The target is the pre-rRNA-processing protein PNO1.

Target sequence: MGVVKSEHRKILVPVQRLGTIKKHWAEIYRPLVDEMKLQVRMCLKTKLLEMRTCAHTADDSAVQRGEDFVHAVLAGFSPEDSLVLLRLDGMFVEGFEIKDVRTLKNDHLPRAIGRIIGTSGKTKKAIENGTKTRVVVFGTKISLLGSEQNIRTARDAVCDLILGKPPGKIYNRLRVLAARKKERELF

Starting minibinder: SDEEIEEMIKSAAEYGKLQKSAIEDGKIVTLTFADENGNKIWIDLPIEDEEEGEKIIEKAKEFQQ

The predicted pose of the binder on its target:
Amino acid sequence: MGVVKSEHRKILVPVQRLGTIKKHWAEIYRPLVDEMKLQVRMCLKTKLLEMRTCAHTADDSAVQRGEDFVHAVLAGFSPEDSLVLLRLDGMFVEGFEIKDVRTLKNDHLPRAIGRIIGTSGKTKKAIENGTKTRVVVFGTKISLLGSEQNIRTARDAVCDLILGKPPGKIYNRLRVLAARKKERELF
Amino acid sequence: SDEEIEEMIKSAAEYGKLQKSAIEDGKIVTLTFADENGNKIWIDLPIEDEEEGEKIIEKAKEFQQ
Repeated sequence: MGVVKSEHRKILVPVQRLGTIKKHWAEIYRPLVDEMKLQVRMCLKTKLLEMRTCAHTADDSAVQRGEDFVHAVLAGFSPEDSLVLLRLDGMFVEGFEIKDVRTLKNDHLPRAIGRIIGTSGKTKKAIENGTKTRVVVFGTKISLLGSEQNIRTARDAVCDLILGKPPGKIYNRLRVLAARKKERELF
Repeated sequence: SDEEIEEMIKSAAEYGKLQKSAIEDGKIVTLTFADENGNKIWIDLPIEDEEEGEKIIEKAKEFQQ
């Protein structure tokens, strides 16, 4: 094991998400200190969450993984779901604006969001389960958490919903893609 | 809210020992918690005066009992 480089990272917590930090503080700092062996500081006046390496930090990527984890929580993912960013390789968060997929007037934006979420969240859950991802809608931004390949599949599904495709066709496509992937893995 | 801040302090007190407390110019109170392995967390809270800071420090010490 090589010498871990000294690093220090500061994250400005948006005012809208400060309550999330306060409410989930233990679920945020404990993985950072116990698993990543980082030192953590939260200043509620400046709204800065800080992380730094210490003598016990063994992983060169610890500060970057910690930053990715905190940004995922701030994006709206639960701390529990976000733990994959600390624990697994090849896990990412990707975000995009609804307006970058389709130009929508103000009264059409809530409808696009409603299609993505679906009745009682069923559409969102179907995408999450079908692609092994997590999907968060915050304002007009869509954020996806998962492996690179799974995020691409989930993004395509969400974009299709924004473009007006019926959810049933999207579920059928996800089912077909999952079946084809399983066949290849048997070789 | 005051309940959320109290819970943050309680969680930190369960995690480690209150190693240091400081009030800066009657505007900020800093609480430093450390476990026996040297892992540290800091919480900096805005306060209106030194009396408020002293009450926060006292509450943190109560959670250590």

All structures and outcomes here are computed, so every statement about binding is a prediction rather than a measurement.

What happens when the binder's third strand takes the mutation K40Y? Predicted affinity falls sharply. Like the lysine, the tyrosine rests against target Q39 and forms a backbone hydrogen bond with target V40. These contacts do not explain the loss, and the starting design remains the reference, the best design so far.

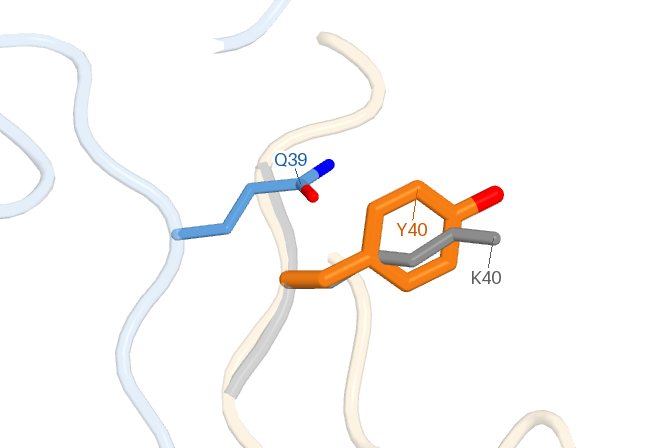
K40Y with target Q39; close-ups show the old side chain in gray, the new one in orange and target residues in blue. The close-ups each come from a single predicted structure, whose polar contacts are dashed; the text goes by what most predictions agree on, which may be fewer bonds.

How does L45M, farther along that strand, compare? It is predicted to be damaging. The leucine sits against target L44, which the methionine only grazes, although binder M8 picks up a contact there. A branched side chain may fit this hydrophobic spot better than a flexible, unbranched one.

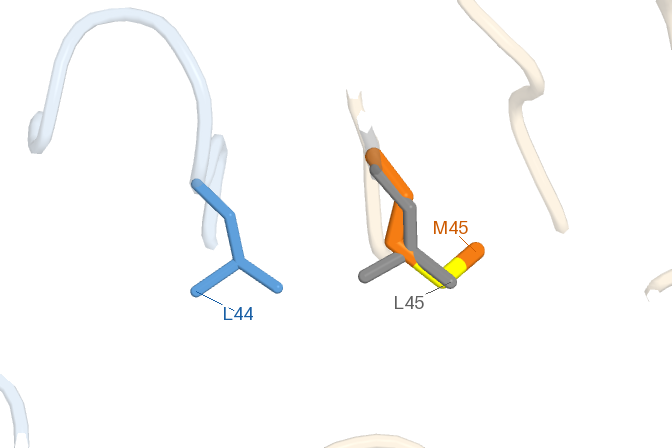
L45M with target L44.

What follows from I5H in the first helix with I43V and D44E in the third strand? The mutant is predicted to be severely damaging, with no reliable binding arrangement. In the reference, I5 contacts target L44, and I43 brushes target W25 and M42. D44 forms a salt bridge with target R41 and backbone hydrogen bonds with target M42 and L44. Any of the mutations could be responsible.

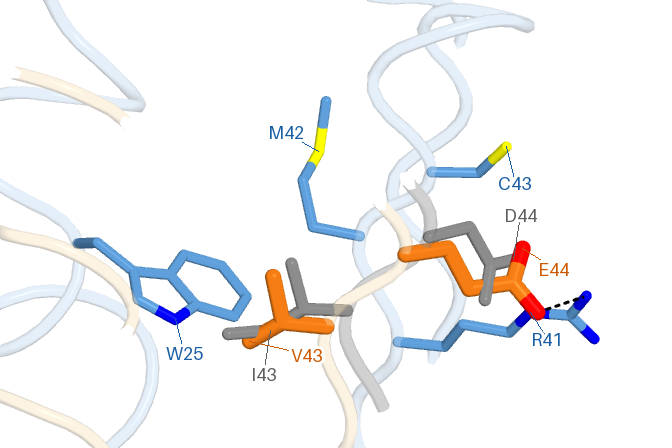
D44E and I43V with target W25, R41, M42 and C43.

Suppose the binder takes K27Q in the second strand, N37H in a loop, and D44F. What then? Predicted affinity falls, and the binder docks differently. F44 lies against target W25, Y29 and V40, giving up the salt bridge to target R41. H37 loses the hydrogen bond to target H56, while Q27 merely skims target D34. The aromatic patch may attract the phenylalanine, but the rearranged interface is less favorable overall.

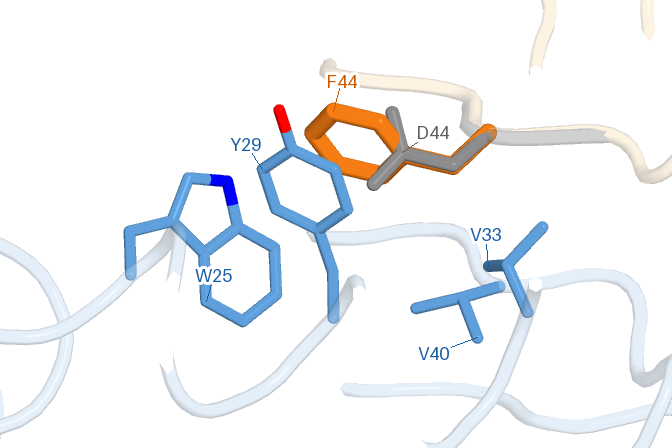
D44F with target W25, Y29, V33 and V40, the old binder laid onto the new pose.

What does I41L do in the third strand? It is predicted to be strongly advantageous and becomes the reference. The isoleucine contacts only target Y29, whereas the leucine also reaches target W25 and V40. Leucine branches farther from the backbone, which probably lets it fill this hydrophobic patch better. Elsewhere, binder E14 gains a salt bridge with target R30, and binder D35 is no longer close to the like charge of target D34.

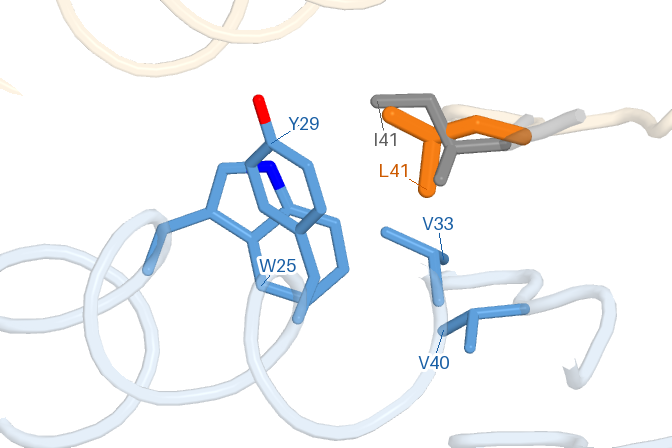
I41L with target W25, Y29, V33 and V40.

How do the neighboring mutations L41I, W42I and I43L fare together? Predicted affinity drops steeply. Binder I41 loses target V40. I42 keeps the backbone hydrogen bonds and the contact with target R41, but lacks the tryptophan's packing against target Q39 and V40. L43 settles against target W25. Undoing the leucine at 41 is a plausible cause, though it is not isolated here.

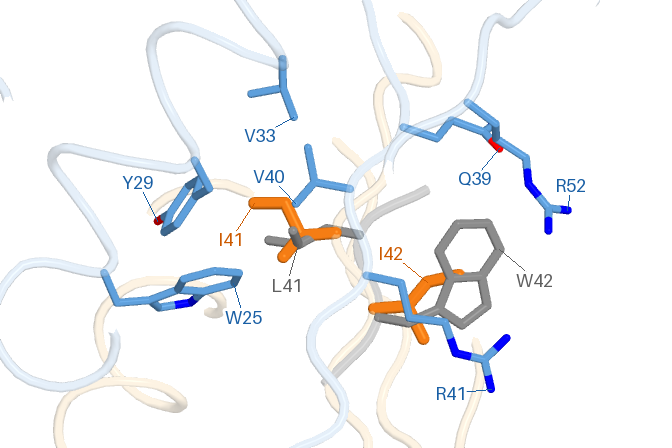
W42I and L41I with target W25, Y29, V33, Q39, V40, R41 and R52.

What if L41I and W42I come with A22E, in the first strand? This mutant is predicted to be highly damaging. Binder position 22 has no lasting target contact either way. I41 retains only target Y29, and I42 again covers less surface than the tryptophan. The result fits a preference for leucine at 41 without separating it from the other mutations.

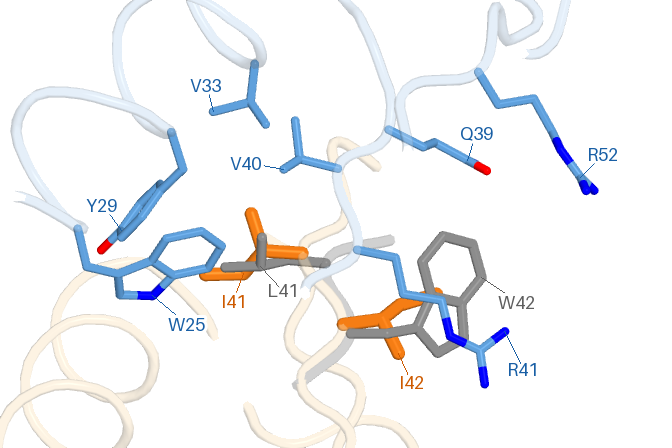
W42I and L41I with target W25, Y29, V33, Q39, V40, R41 and R52.

What is the effect of K27W in the second strand? Predicted affinity falls a long way. Both side chains only brush target K45, so the direct contact explains little. The effect may be indirect, since binder N37 and N39 lose their hold on target H56 and C54, and binder D35 again approaches the negatively charged target D34.

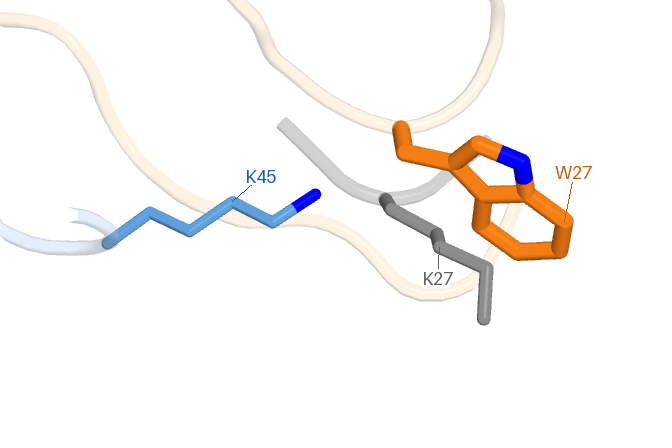
K27W with target K45.

How does the binder respond to E14Q in the first helix, with W42D and I43Q? The combination is predicted to be very damaging, and no dependable complex emerges. It removes the charge that pairs with target R30 and the ring that covers target Q39, V40 and R41. Making two adjacent hydrophobic strand residues polar could also unsettle the binder's fold.

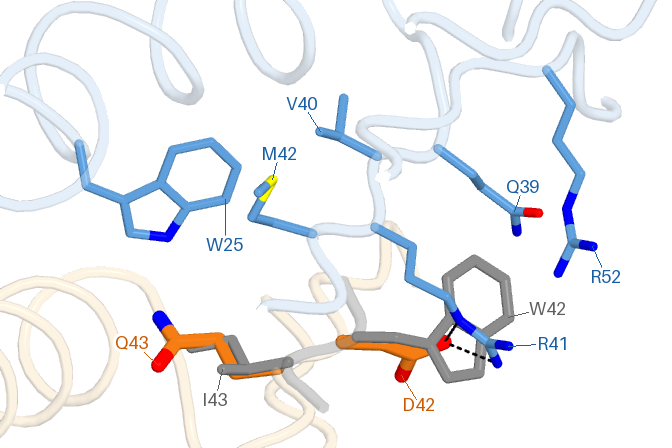
W42D and I43Q with target W25, Q39, V40, R41, M42 and R52.

What comes of K27R, K40D and L45G? Predicted affinity drops heavily, and the binder cannot be placed with confidence. K27R is a conservative swap at the interface's edge. K40D reverses a charge where the strand pairs with target V40, and L45G removes the side chain that meets target L44. Aspartate and glycine both tend to weaken strands, which may contribute.

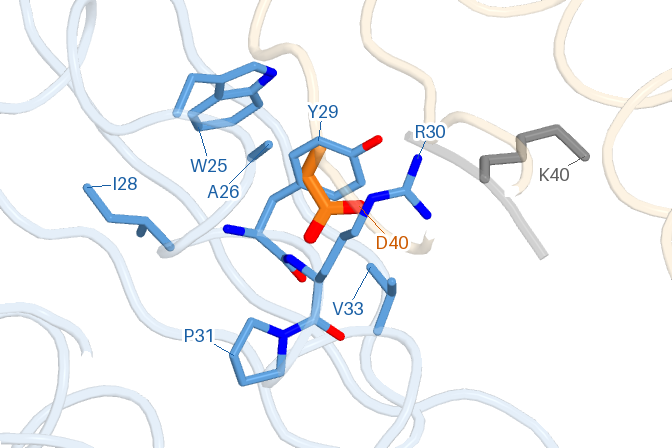
K40D with target W25, A26, I28, Y29, R30, P31 and V33, the mutant laid onto the earlier design's pose.

Where do S1A at the N-terminus, Y15F in the first helix, and L45F lead? They lead to a large fall in predicted affinity. A1 loses only a faint contact with target K22, F15 still meets target Y29 and V33, and F45 still meets target L44. Elsewhere, binder E14 loses its salt bridge and binder D35 nears target D34. The contacts do not single out a cause.

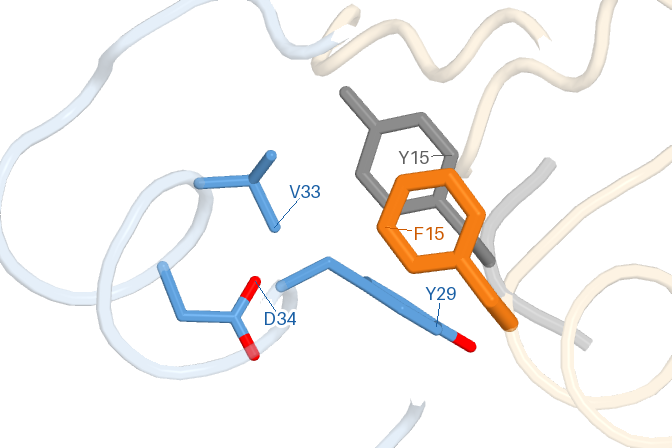
Y15F with target Y29, V33 and D34.

What does E4L change in the first helix? The mutation is predicted to be tolerated, with affinity about level, and is not carried forward. Leucine lies against target K22 just as glutamate does. Contact with the lysine's hydrocarbon stem apparently needs no negative charge.

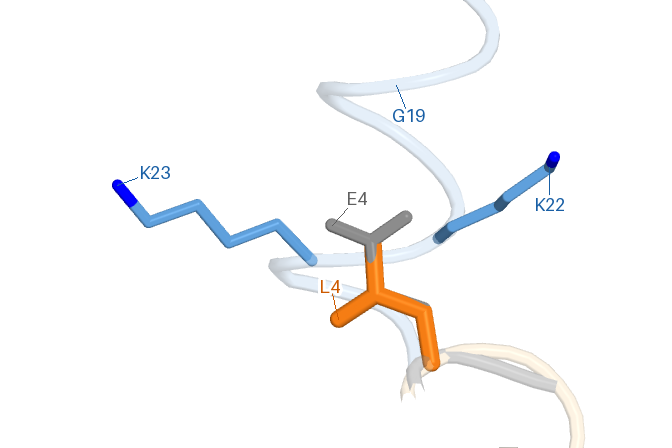
E4L with target G19, K22 and K23.

How does the loop mutation N37E perform? It is predicted to be strongly damaging. The glutamate gains a salt bridge with target K37 and a backbone hydrogen bond to target H56. However, binder N39 loses target C54 and H56, and binder K40 loses its hydrogen bond to target Q39. The new charge pair may come at the expense of the neighboring fit.

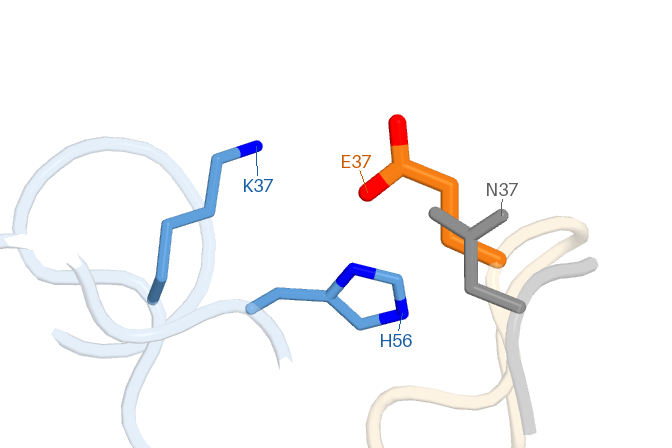
N37E with target K37 and H56.

What results from E4D and M8H in the first helix, with I28Y in the second strand? Predicted affinity falls markedly, and the binder takes another orientation. D4 moves from target K22 to R52, and H8 leaves the methionine's site at target K22, W25 and L44 for Q39, R41 and R52. Y28 moves from target K45 to Y29, R30, V33 and D34. Losing the hydrophobic methionine may free the helix, but the mutations cannot be judged separately.

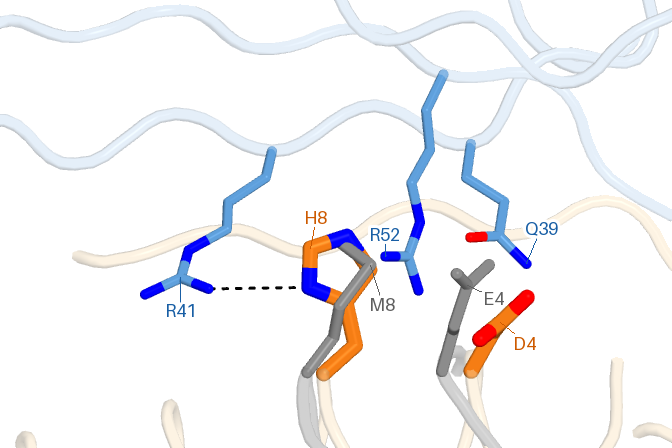
M8H and E4D with target Q39, R41 and R52, the old binder laid onto the new pose.

And what of E14G with the third-strand mutations N39Y and L45I? A severely damaging effect is predicted. Y39 contacts target K37, C54 and H56, but G14 loses the salt bridge to target R30 and I45 scarcely reaches target L44. Glycine may also destabilize the helix, so the tyrosine's own effect is unknown.

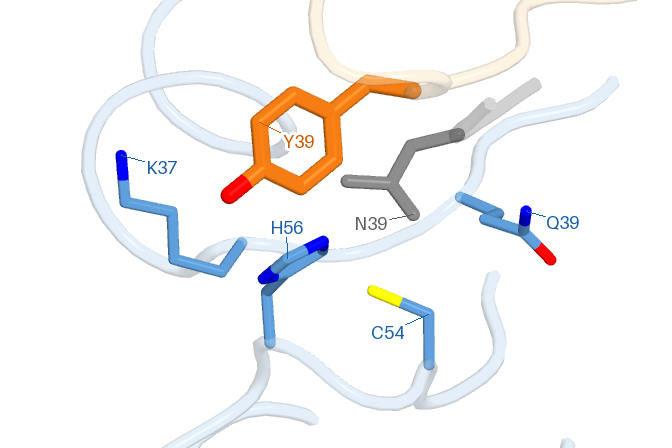
N39Y with target K37, Q39, C54 and H56.

How do N37E, N39I and W42I behave in combination? Predicted affinity rises, and this mutant becomes the reference. E37 forms its salt bridge with target K37 while staying against target H56. I39 trades the asparagine's hydrogen bond for packing across target K37, Q39, C54 and H56, and I42 preserves the backbone pairing. Since N37E alone is damaging, its value seems to depend on its neighbors. Isoleucine at 39 may supply the hold that the asparagine loses beside E37, though its share is not isolated.

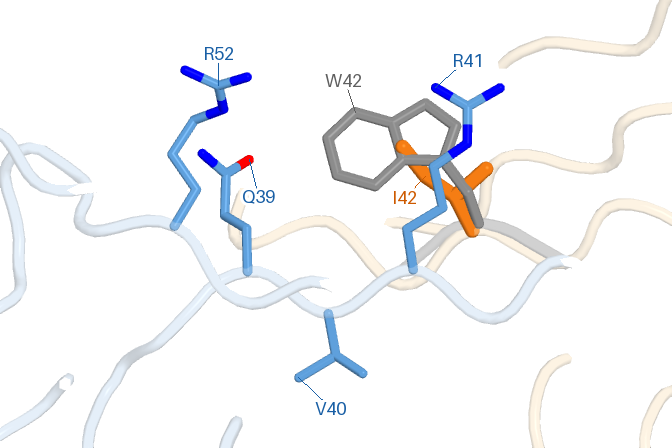
W42I with target Q39, V40, R41 and R52.

What happens with M8K, L41M and I42L? The set is predicted to be very damaging, leaving no trustworthy docked structure. M8K puts a positive charge where the methionine meets target K22 and W25, so repulsion is plausible. L41M alters the side chain nestled among target W25, Y29 and V40, and I42L alters the one against target R41. The blame cannot be apportioned.

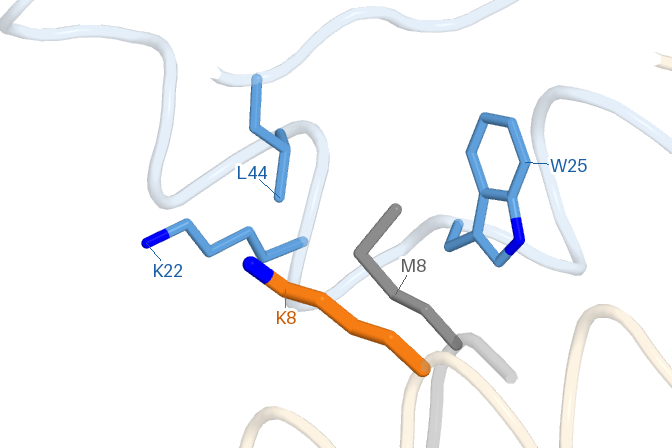
M8K with target K22, W25 and L44, the mutant laid onto the earlier design's pose.

What do E14R, Y15W and I42V bring? Predicted affinity is essentially unchanged, and the reference stays. E14 only grazes target R30 in this reference, so R14 probably has little to lose. W15 keeps target Y29 and V33 and adds a hydrogen bond to target D34, while V42 keeps the isoleucine's contacts.

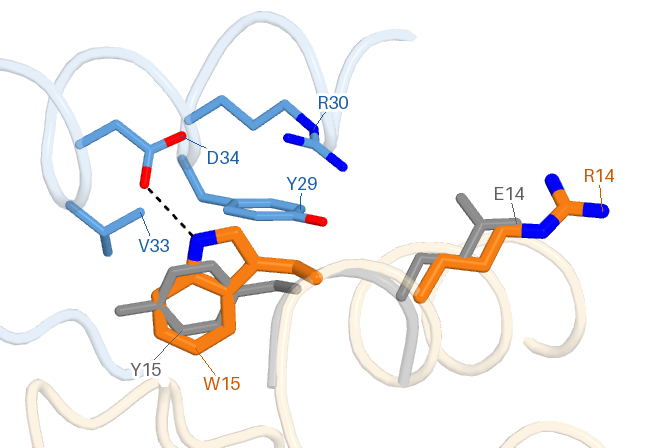
Y15W and E14R with target Y29, R30, V33 and D34.

The best design carries N37E, N39I, I41L and W42I. Its modelled interface is confident, and its predicted affinity is far above that of the start.

Final sequence: SDEEIEEMIKSAAEYGKLQKSAIEDGKIVTLTFADEEGIKLIIDLPIEDEEEGEKIIEKAKEFQQ

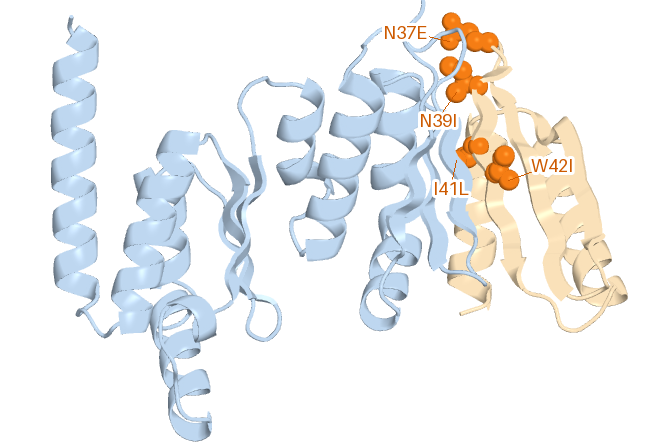
The final complex, with the target in pale blue, the binder in pale orange and side chains that differ from the start as orange spheres.

The predictions favor a binder strand whose backbone, at positions 40, 42 and 44, pairs with target V40, M42 and L44. The clearest side-chain preference is leucine at binder 41, against target W25, Y29 and V40. Lysine is preferred to tyrosine at 40, and leucine to methionine at 45, beside target L44. Position 42 accepts isoleucine or valine in suitable combinations. Glutamate at 37 is favored together with isoleucines at 39 and 42, with 37 and 39 covering the target's K37 and H56 region.

The best design also keeps D44 opposite target R41, M8 against target K22 and W25, and an aromatic residue at 15 against target Y29 and V33, although these are only varied alongside other mutations. Binder position 4 accepts glutamate or leucine. The predictions argue against tryptophan at 27 and against adding E37 alone. Less certainly, they discourage polar replacements for M8, glycine in the contacting helix or strand, and bringing binder D35 close to target D34.